A minibinder for a bacterial LysR family transcriptional regulator

The target is a LysR family transcriptional regulator, or possibly one domain of it: MARPPVTMADASQHLRPQIRILFGSATTLGPGKARVLETIAETGSISATARELGMSYRRCWMLVDSLNRCFCEPVITTATGGANGGGAALTGFGREIIRRYRDIEVKAAHSVRSDIDALCALMTAPED

The starting binder has 64 residues: DDDDDLTDEEAREFLREMRRRADEMLEEARTAPDGARRRFAEEMFEFRRNALIEFEELIAARRQ

This is the structural model for those sequences.
Amino acid sequence: MARPPVTMADASQHLRPQIRILFGSATTLGPGKARVLETIAETGSISATARELGMSYRRCWMLVDSLNRCFCEPVITTATGGANGGGAALTGFGREIIRRYRDIEVKAAHSVRSDIDALCALMTAPED
Amino acid sequence: DDDDDLTDEEAREFLREMRRRADEMLEEARTAPDGARRRFAEEMFEFRRNALIEFEELIAARRQ
Repeated sequence: MARPPVTMADASQHLRPQIRILFGSATTLGPGKARVLETIAETGSISATARELGMSYRRCWMLVDSLNRCFCEPVITTATGGANGGGAALTGFGREIIRRYRDIEVKAAHSVRSDIDALCALMTAPED
Repeated sequence: DDDDDLTDEEAREFLREMRRRADEMLEEARTAPDGARRRFAEEMFEFRRNALIEFEELIAARRQ
């Protein structure tokens, strides 16, 4: 049974494109990686970030490690006082990368808002 | 790609991969063409080494 279409007003408030930027063959910058980096800035730790975001330590570490390999400077480094399995922190460069990524998201969403609204009028309501 | 729970074998495999990546940075530091590239590799070595220690502690803790 088909679900009812989403109204234009509902779509415009809650729907955003997900932007994934490829660099090389294996690395992307997207909503998940941006969230991981932002959460590391708050928690100061890969393990705490993994717990907060509900992902494995392995997955969290692999995301960070891949990002550190794809840019000309590190985005995450060892935090002061992080000895013995400790801290991680955004570098100044890492903060700039996140700022630029979030700006891209905003600009992209803005530029396609009417197109997304039209598409969403043909969709069913999202499930949680 | 595996999910949130690792078997002991998968954990050992991930530890080996983390060690390999740390060693990779150490070698890149030794062969770096200039100081900036050497410093970058040294920072990444320390990051990967500290993460390896953290993961070893996580594995040890789940035996409880």

The target site is largely helical, with the aromatic Tyr57 and Trp61 and the acidic Asp65, and extends to Pro74 in a loop and Thr78 in a strand. The binder meets it with two helices and an N-terminal loop. All structures and changes in binding here come from computer prediction, with nothing measured experimentally. Each round applies its mutations to the binder, starting from the best design so far.

1. What do p.Asp2Trp, p.Phe14Gln and p.Glu57Gln do? Phe14, in the binder's first helix, rests against target Arg58, Trp61 and Met62; Glu57 grazes target Asn84, and Asp2 has no steady partner. Predicted binding is greatly reduced, and the binder cannot be placed reliably. Trading the Phe14 ring for a polar amide is the likeliest cause, though it is not tested alone.

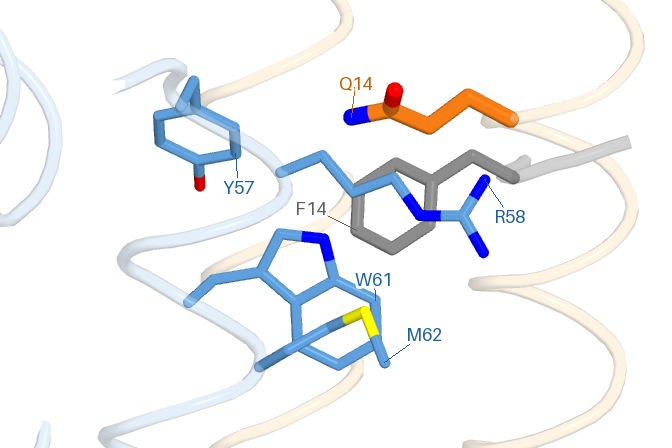
The mutation p.Phe14Gln, old side chain gray and new orange, with target Tyr57, Arg58, Trp61 and Met62 in blue. Throughout, dashed lines are the polar contacts of just the one model drawn; the text follows the consensus of the predictions, so the two can differ.

2. How do p.Phe47Ala and p.Asn50Ser fare in the second helix? Binder Phe47 lies among target Ile46, Trp61, Val64, Ile76 and Thr77, and Asn50 hydrogen-bonds to target Thr78. Predicted affinity decreases sharply. Ala47 only skims the surface, while Ser50 bonds to the backbone of target Gly87 instead. A methyl group probably cannot fill the hydrophobic space the ring leaves.

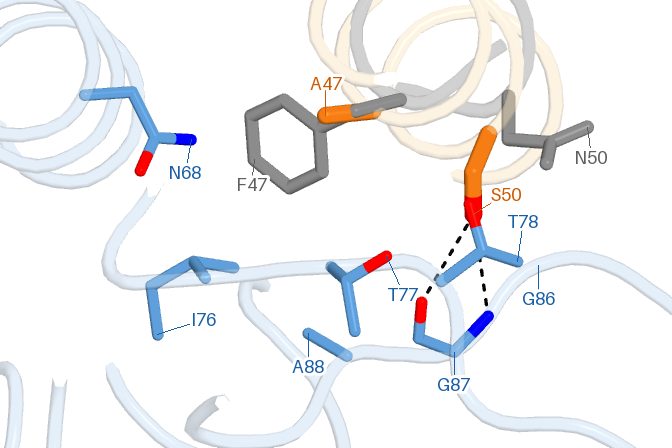
Binder p.Phe47Ala and p.Asn50Ser with target Asn68, Ile76, Thr78 and Gly87.

3. What follows from p.Glu28Trp, p.Met44Tyr and p.Leu58Ile? On the second helix, Met44 touches target Asn68 and Pro74, and Leu58 touches target Tyr57; Glu28, on the first, makes no lasting contact. The design is far inferior by the score. No dependable complex emerges, so contacts cannot explain the result, although a rigid ring may fit poorly where flexible methionine sits.

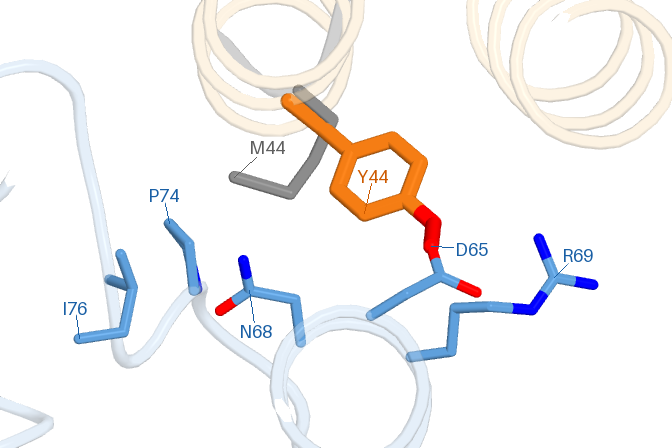
Binder p.Met44Tyr with target Asp65, Asn68, Arg69, Pro74 and Ile76.

4. What happens with p.Glu43Trp and p.Asn50Gln? Glu43, in the binder's second helix, brushes target Pro74 and Thr77, while Asn50 bonds to target Thr78. Predicted binding is weaker. Trp43 settles against both of those neighbours, but binder Phe47 loses target Ile76 and Thr77, and Gln50 touches Thr78 without a hydrogen bond. The longer amide may be badly positioned to form it.

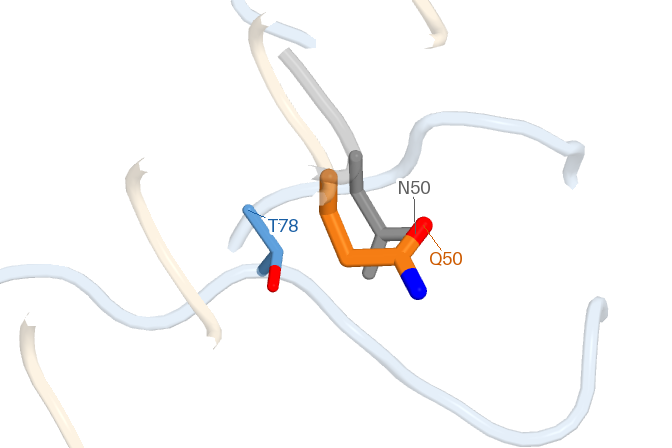
Binder p.Asn50Gln beside target Thr78.

5. How does the design respond to p.Asp4Glu, p.Phe47Tyr and p.Phe55Ile? Loop residue Asp4 has no steady partner, Phe47 occupies the patch around target Val64, and second-helix Phe55 leans on target Tyr57. Predicted binding is much weaker, with no trustworthy placement. Burying a hydroxyl at position 47 or losing the ring at 55 could each be costly.

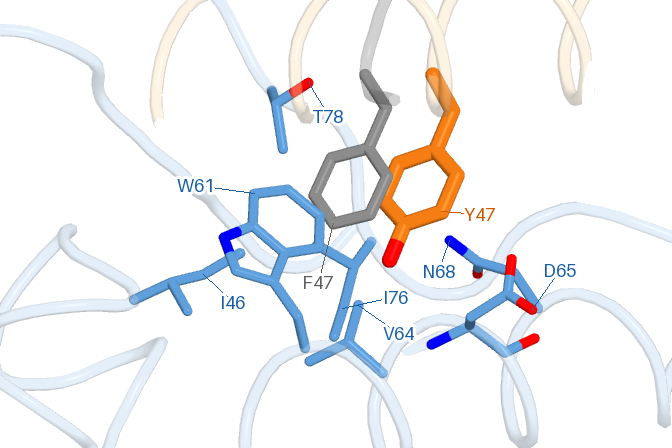
Binder p.Phe47Tyr among target Ile46, Trp61, Val64 and Ile76.

6. What about p.Glu24Asp, p.Phe47Tyr and p.Phe55Leu? First-helix Glu24 makes no regular contact, while the phenylalanines meet the target's Val64 patch and Tyr57, respectively. There is a large decrease in predicted affinity, and the binding geometry is again uncertain. Using leucine instead of isoleucine does not rescue the combination, but both rounds share Tyr47, so the two positions cannot be judged separately.

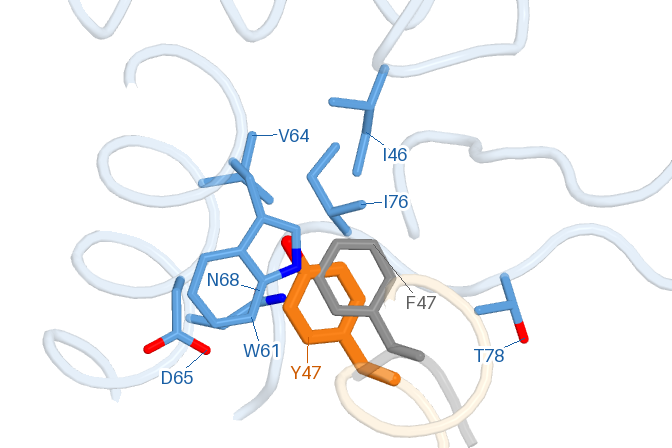
Binder p.Phe47Tyr with target Trp61, Val64, Asp65, Asn68 and Thr78.

7. What is the effect of p.Arg21Ile, p.Asn50Leu and p.Phe55Ile? First-helix Arg21 forms a salt bridge with target Asp65 and lies along target Trp61 and Met62; binder Asn50 and Phe55 meet target Thr78 and Tyr57. Predicted binding is severely reduced, leaving the starting binder as the best design so far. There is no reliable structure to inspect, but these aliphatic side chains can supply neither the salt bridge nor the Thr78 hydrogen bond, which plausibly contributes.

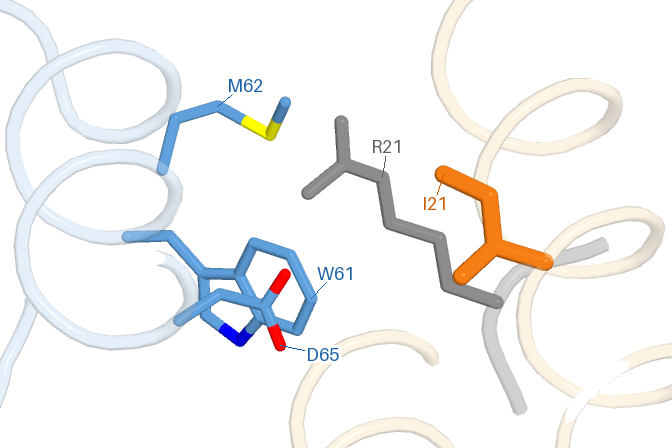
Binder p.Arg21Ile with target Trp61, Met62 and Asp65.

8. Where do p.Phe40Tyr, p.Glu43Arg and p.Arg48Tyr lead? Along the binder's second helix, Phe40 contacts target Glu73 and Pro74, and Glu43 grazes target Pro74 and Thr77. Arg48 touches target Trp61 and pairs with Asp65, but sits near the target's positive Arg69. Predicted binding is improved, and all three mutations are carried forward. Tyr40 adds a hydrogen bond to the backbone of target Asn68, Arg43 rests on Pro74, and Tyr48 keeps Trp61 while hydrogen-bonding to Asp65. Binder Arg21 and Phe47 lose some packing, but the new bonds and reduced charge repulsion may outweigh that.

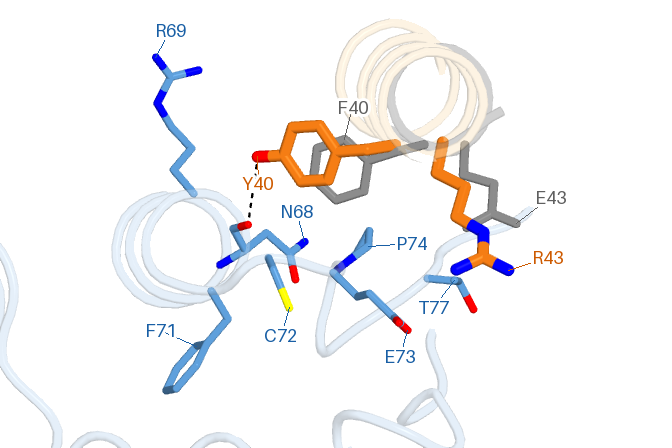
Binder p.Phe40Tyr and p.Glu43Arg with target Asn68, Glu73, Pro74 and Thr77.

9. What comes of p.Arg21Lys and p.Phe55Tyr? Binder Arg21 pairs with target Asp65, and Phe55 lies against target Tyr57. Predicted affinity increases, so both are kept. Lys21 retains the salt bridge and Tyr55 the ring contact, while binder Arg43 gains a salt bridge to target Glu73. Conserving charge and aromaticity probably suits these positions, though their unchanged contacts do not explain the gain.

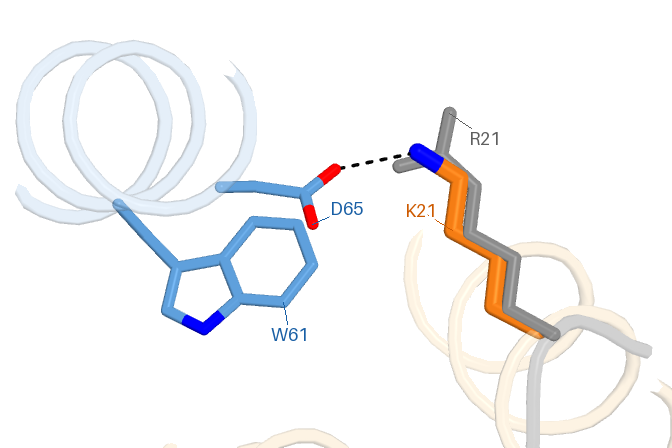
Binder p.Arg21Lys with target Trp61 and Asp65.

10. How do p.Asp3Phe, p.Asp4Tyr and p.Ala51Ser fare? In the binder's loop, Asp3 touches target Tyr57 and bonds to its backbone, while Asp4 has no steady partner; second-helix Ala51 touches target Trp61. This design is superior by the score and becomes the best design so far. Phe3 spreads across target Ser47, Ala50, Arg51 and Tyr57, with a backbone-to-backbone hydrogen bond to Tyr57. Tyr4 only grazes Arg51, Ser51 hydrogen-bonds to Trp61, and binder Asp5 now bonds to target Ser56. The Phe3 ring may anchor the loop, although its contribution is not isolated.

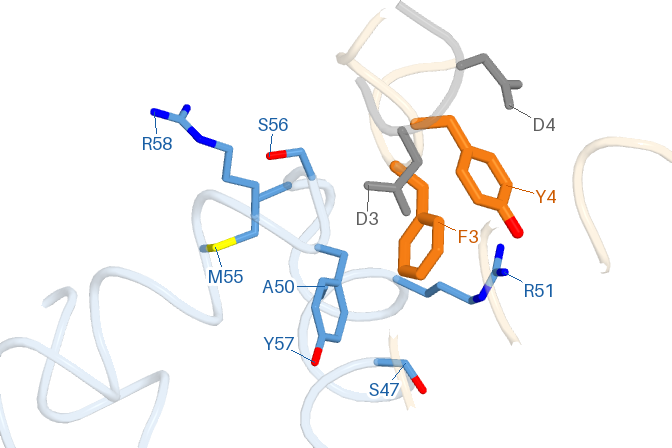
Binder p.Asp3Phe and p.Asp4Tyr with target Ser47, Ala50, Arg51, Ser56 and Tyr57.

11. What do p.Phe3Met and p.Phe47Gln do? Binder Phe3 covers the patch beside target Tyr57, and Phe47 now contacts target Trp61, Val64, Asp65 and Thr78. Predicted binding is far weaker. Met3 finds no stable contact, and binder Asp5 lets go of target Ser56. Gln47 hydrogen-bonds to target Asn68 and the Ile76 backbone, which apparently cannot make up for losing both rings.

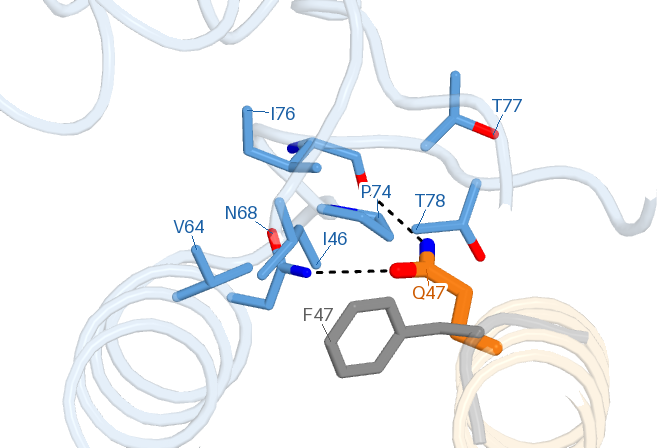
Binder p.Phe47Gln with target Val64, Asn68, Ile76 and Thr78.

12. What happens with p.Glu46Asp and p.Ser51Gly? Second-helix Glu46 lightly touches target Thr78, and Ser51 bonds to target Trp61. Predicted binding is essentially unchanged, and neither mutation is kept. Asp46 stays peripheral, Gly51 only skims target Tyr57 and Trp61, and binder Phe14 gains contact with target Met62. The Ser51 hydrogen bond therefore seems dispensable.

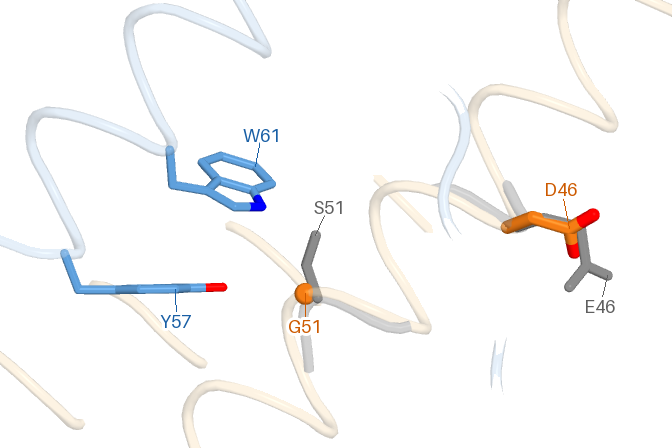
Binder p.Ser51Gly and p.Glu46Asp with target Tyr57 and Trp61.

13. What follows from p.Phe3Asp, p.Leu15Ala and p.Met18Leu? Binder Phe3 lies over the patch around target Ala50; in the first helix, Leu15 has no steady target contact and Met18 touches target Trp61. Predicted affinity decreases. Leu18 still reaches Trp61, but Asp3 offers only a bond to the backbone of target Tyr57. Binder Asp5 loses target Ser56, and binder Phe14 loses Tyr57. A looser loop is a plausible cause, though the helix mutations may contribute.

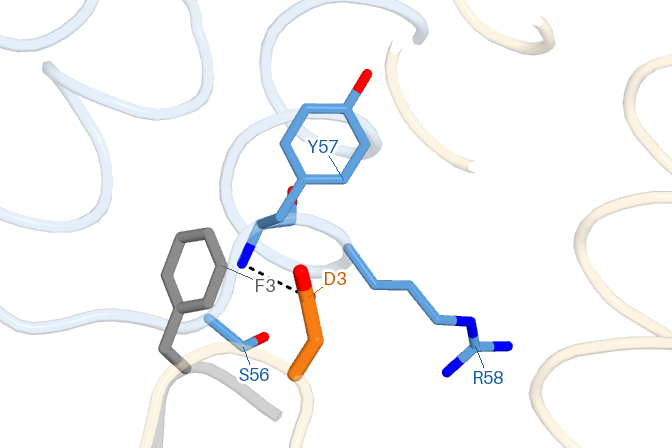
Binder p.Phe3Asp with target Ser56, Tyr57 and Arg58, the old binder overlaid on the new pose.

14. How does the design respond to p.Arg43Tyr, p.Tyr55Ile and p.Leu58Asp? Binder Arg43 pairs with target Glu73 and touches Pro74; Tyr55 and Leu58 both meet target Tyr57, with Leu58 also reaching target Ser47. Predicted binding is greatly reduced. Tyr43 keeps Pro74 without the salt bridge, Ile55 still touches Tyr57, Asp58 disengages, and binder Phe3 loses part of its hold. Thinning the hydrophobic cover around Tyr57 probably matters.

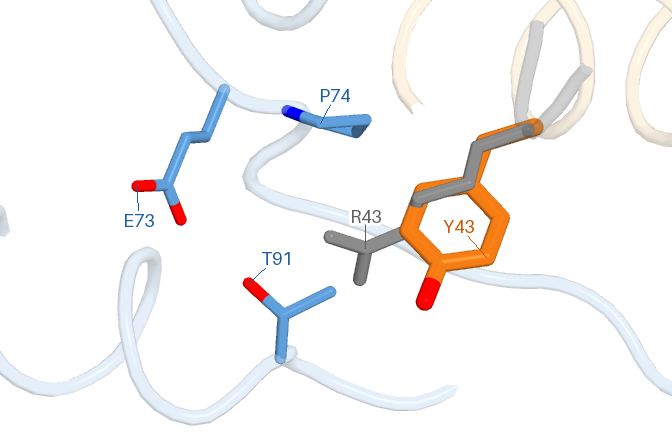
Binder p.Arg43Tyr with target Glu73, Pro74 and Thr91.

15. What is the effect of p.Phe3Leu, p.Lys21Arg and p.Phe47Tyr? Binder Phe3 spans target Ser47, Ala50, Arg51 and Tyr57, Lys21 pairs with target Asp65, and Phe47 sits against target Trp61 and Val64. By the score, the result is far inferior. Leu3 no longer reaches Ser47 or Ala50, while Arg21 matches the lysine's contacts. Tyr47 trades target Asp65 and Thr78 for Ile76 and Thr77. A poorly accommodated hydroxyl would fit rounds 5 and 6 too, but the smaller side chain at position 3 may share the blame.

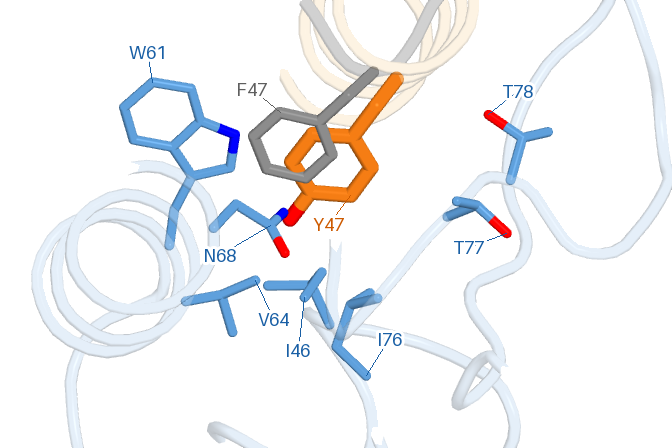
Binder p.Phe47Tyr with target Trp61, Val64, Ile76 and Thr77.

16. What comes of p.Asp2Glu, p.Arg43Gln and p.Glu54Asp? Binder Asp2 shares a backbone hydrogen bond with target Ser56, Arg43 pairs with target Glu73, and second-helix Glu54 hydrogen-bonds to target Ser47 and Tyr57. Predicted binding is about the same, and the mutations are not adopted. Glu2 touches target Met55, Gln43 retains only target Pro74, and the shorter Asp54 just brushes target Tyr57 and Gly86. The lost polar interactions may be worth little, perhaps because water competes for them.

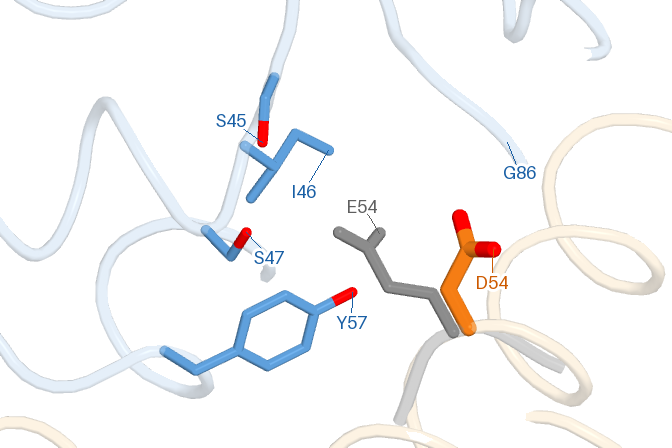
Binder p.Glu54Asp with target Ser47, Tyr57 and Gly86.

The best design overall comes from round 10, and its predicted binding is far stronger than that of the start. It carries p.Asp3Phe, p.Asp4Tyr, p.Arg21Lys, p.Phe40Tyr, p.Glu43Arg, p.Arg48Tyr, p.Ala51Ser and p.Phe55Tyr.

Its sequence is: DDFYDLTDEEAREFLREMRRKADEMLEEARTAPDGARRRYAERMFEFYRNSLIEYEELIAARRQ

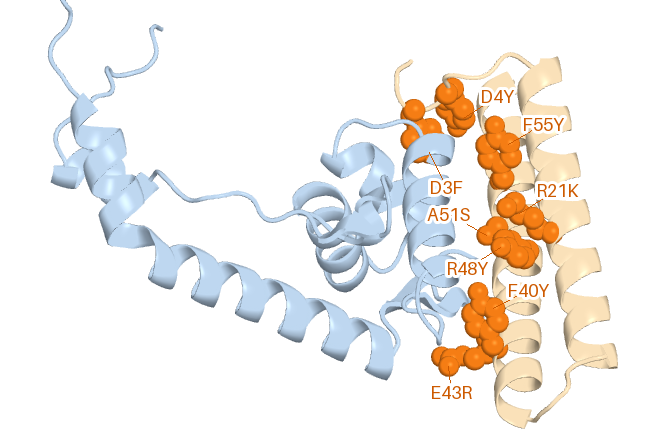
The whole final complex, with the target pale blue, the binder pale orange and side chains that differ from the start as orange spheres.

The predictions favor a binder that surrounds target Tyr57 and Trp61 with aromatic and hydrophobic side chains. Because mutations always come in groups, each preference is an inference. The most consistent are phenylalanine at binder position 47, against target Trp61 and Val64, and phenylalanine at position 3, on the patch beside Tyr57. An aromatic residue at 55 and leucine at 58 add cover for Tyr57, while binder Phe14, Met18 and Tyr48 line Trp61. Binder Tyr40 and Met44 extend the interface to target Asn68 and Pro74.

Among polar contacts, the predictions favor a positive residue at binder position 21 and an uncharged hydrogen-bond donor at 48, both facing target Asp65, with asparagine at 50 for target Thr78. Binder positions 2, 43, 46, 51 and 54 appear to tolerate modest changes, even some that remove a hydrogen bond or salt bridge. The changes to avoid are those that accompany weaker predicted binding: alanine, glutamine or tyrosine at 47, loss of the ring at 3, 14 or 55, bulky aromatics at 43 or 44, and a negative charge in place of Leu58.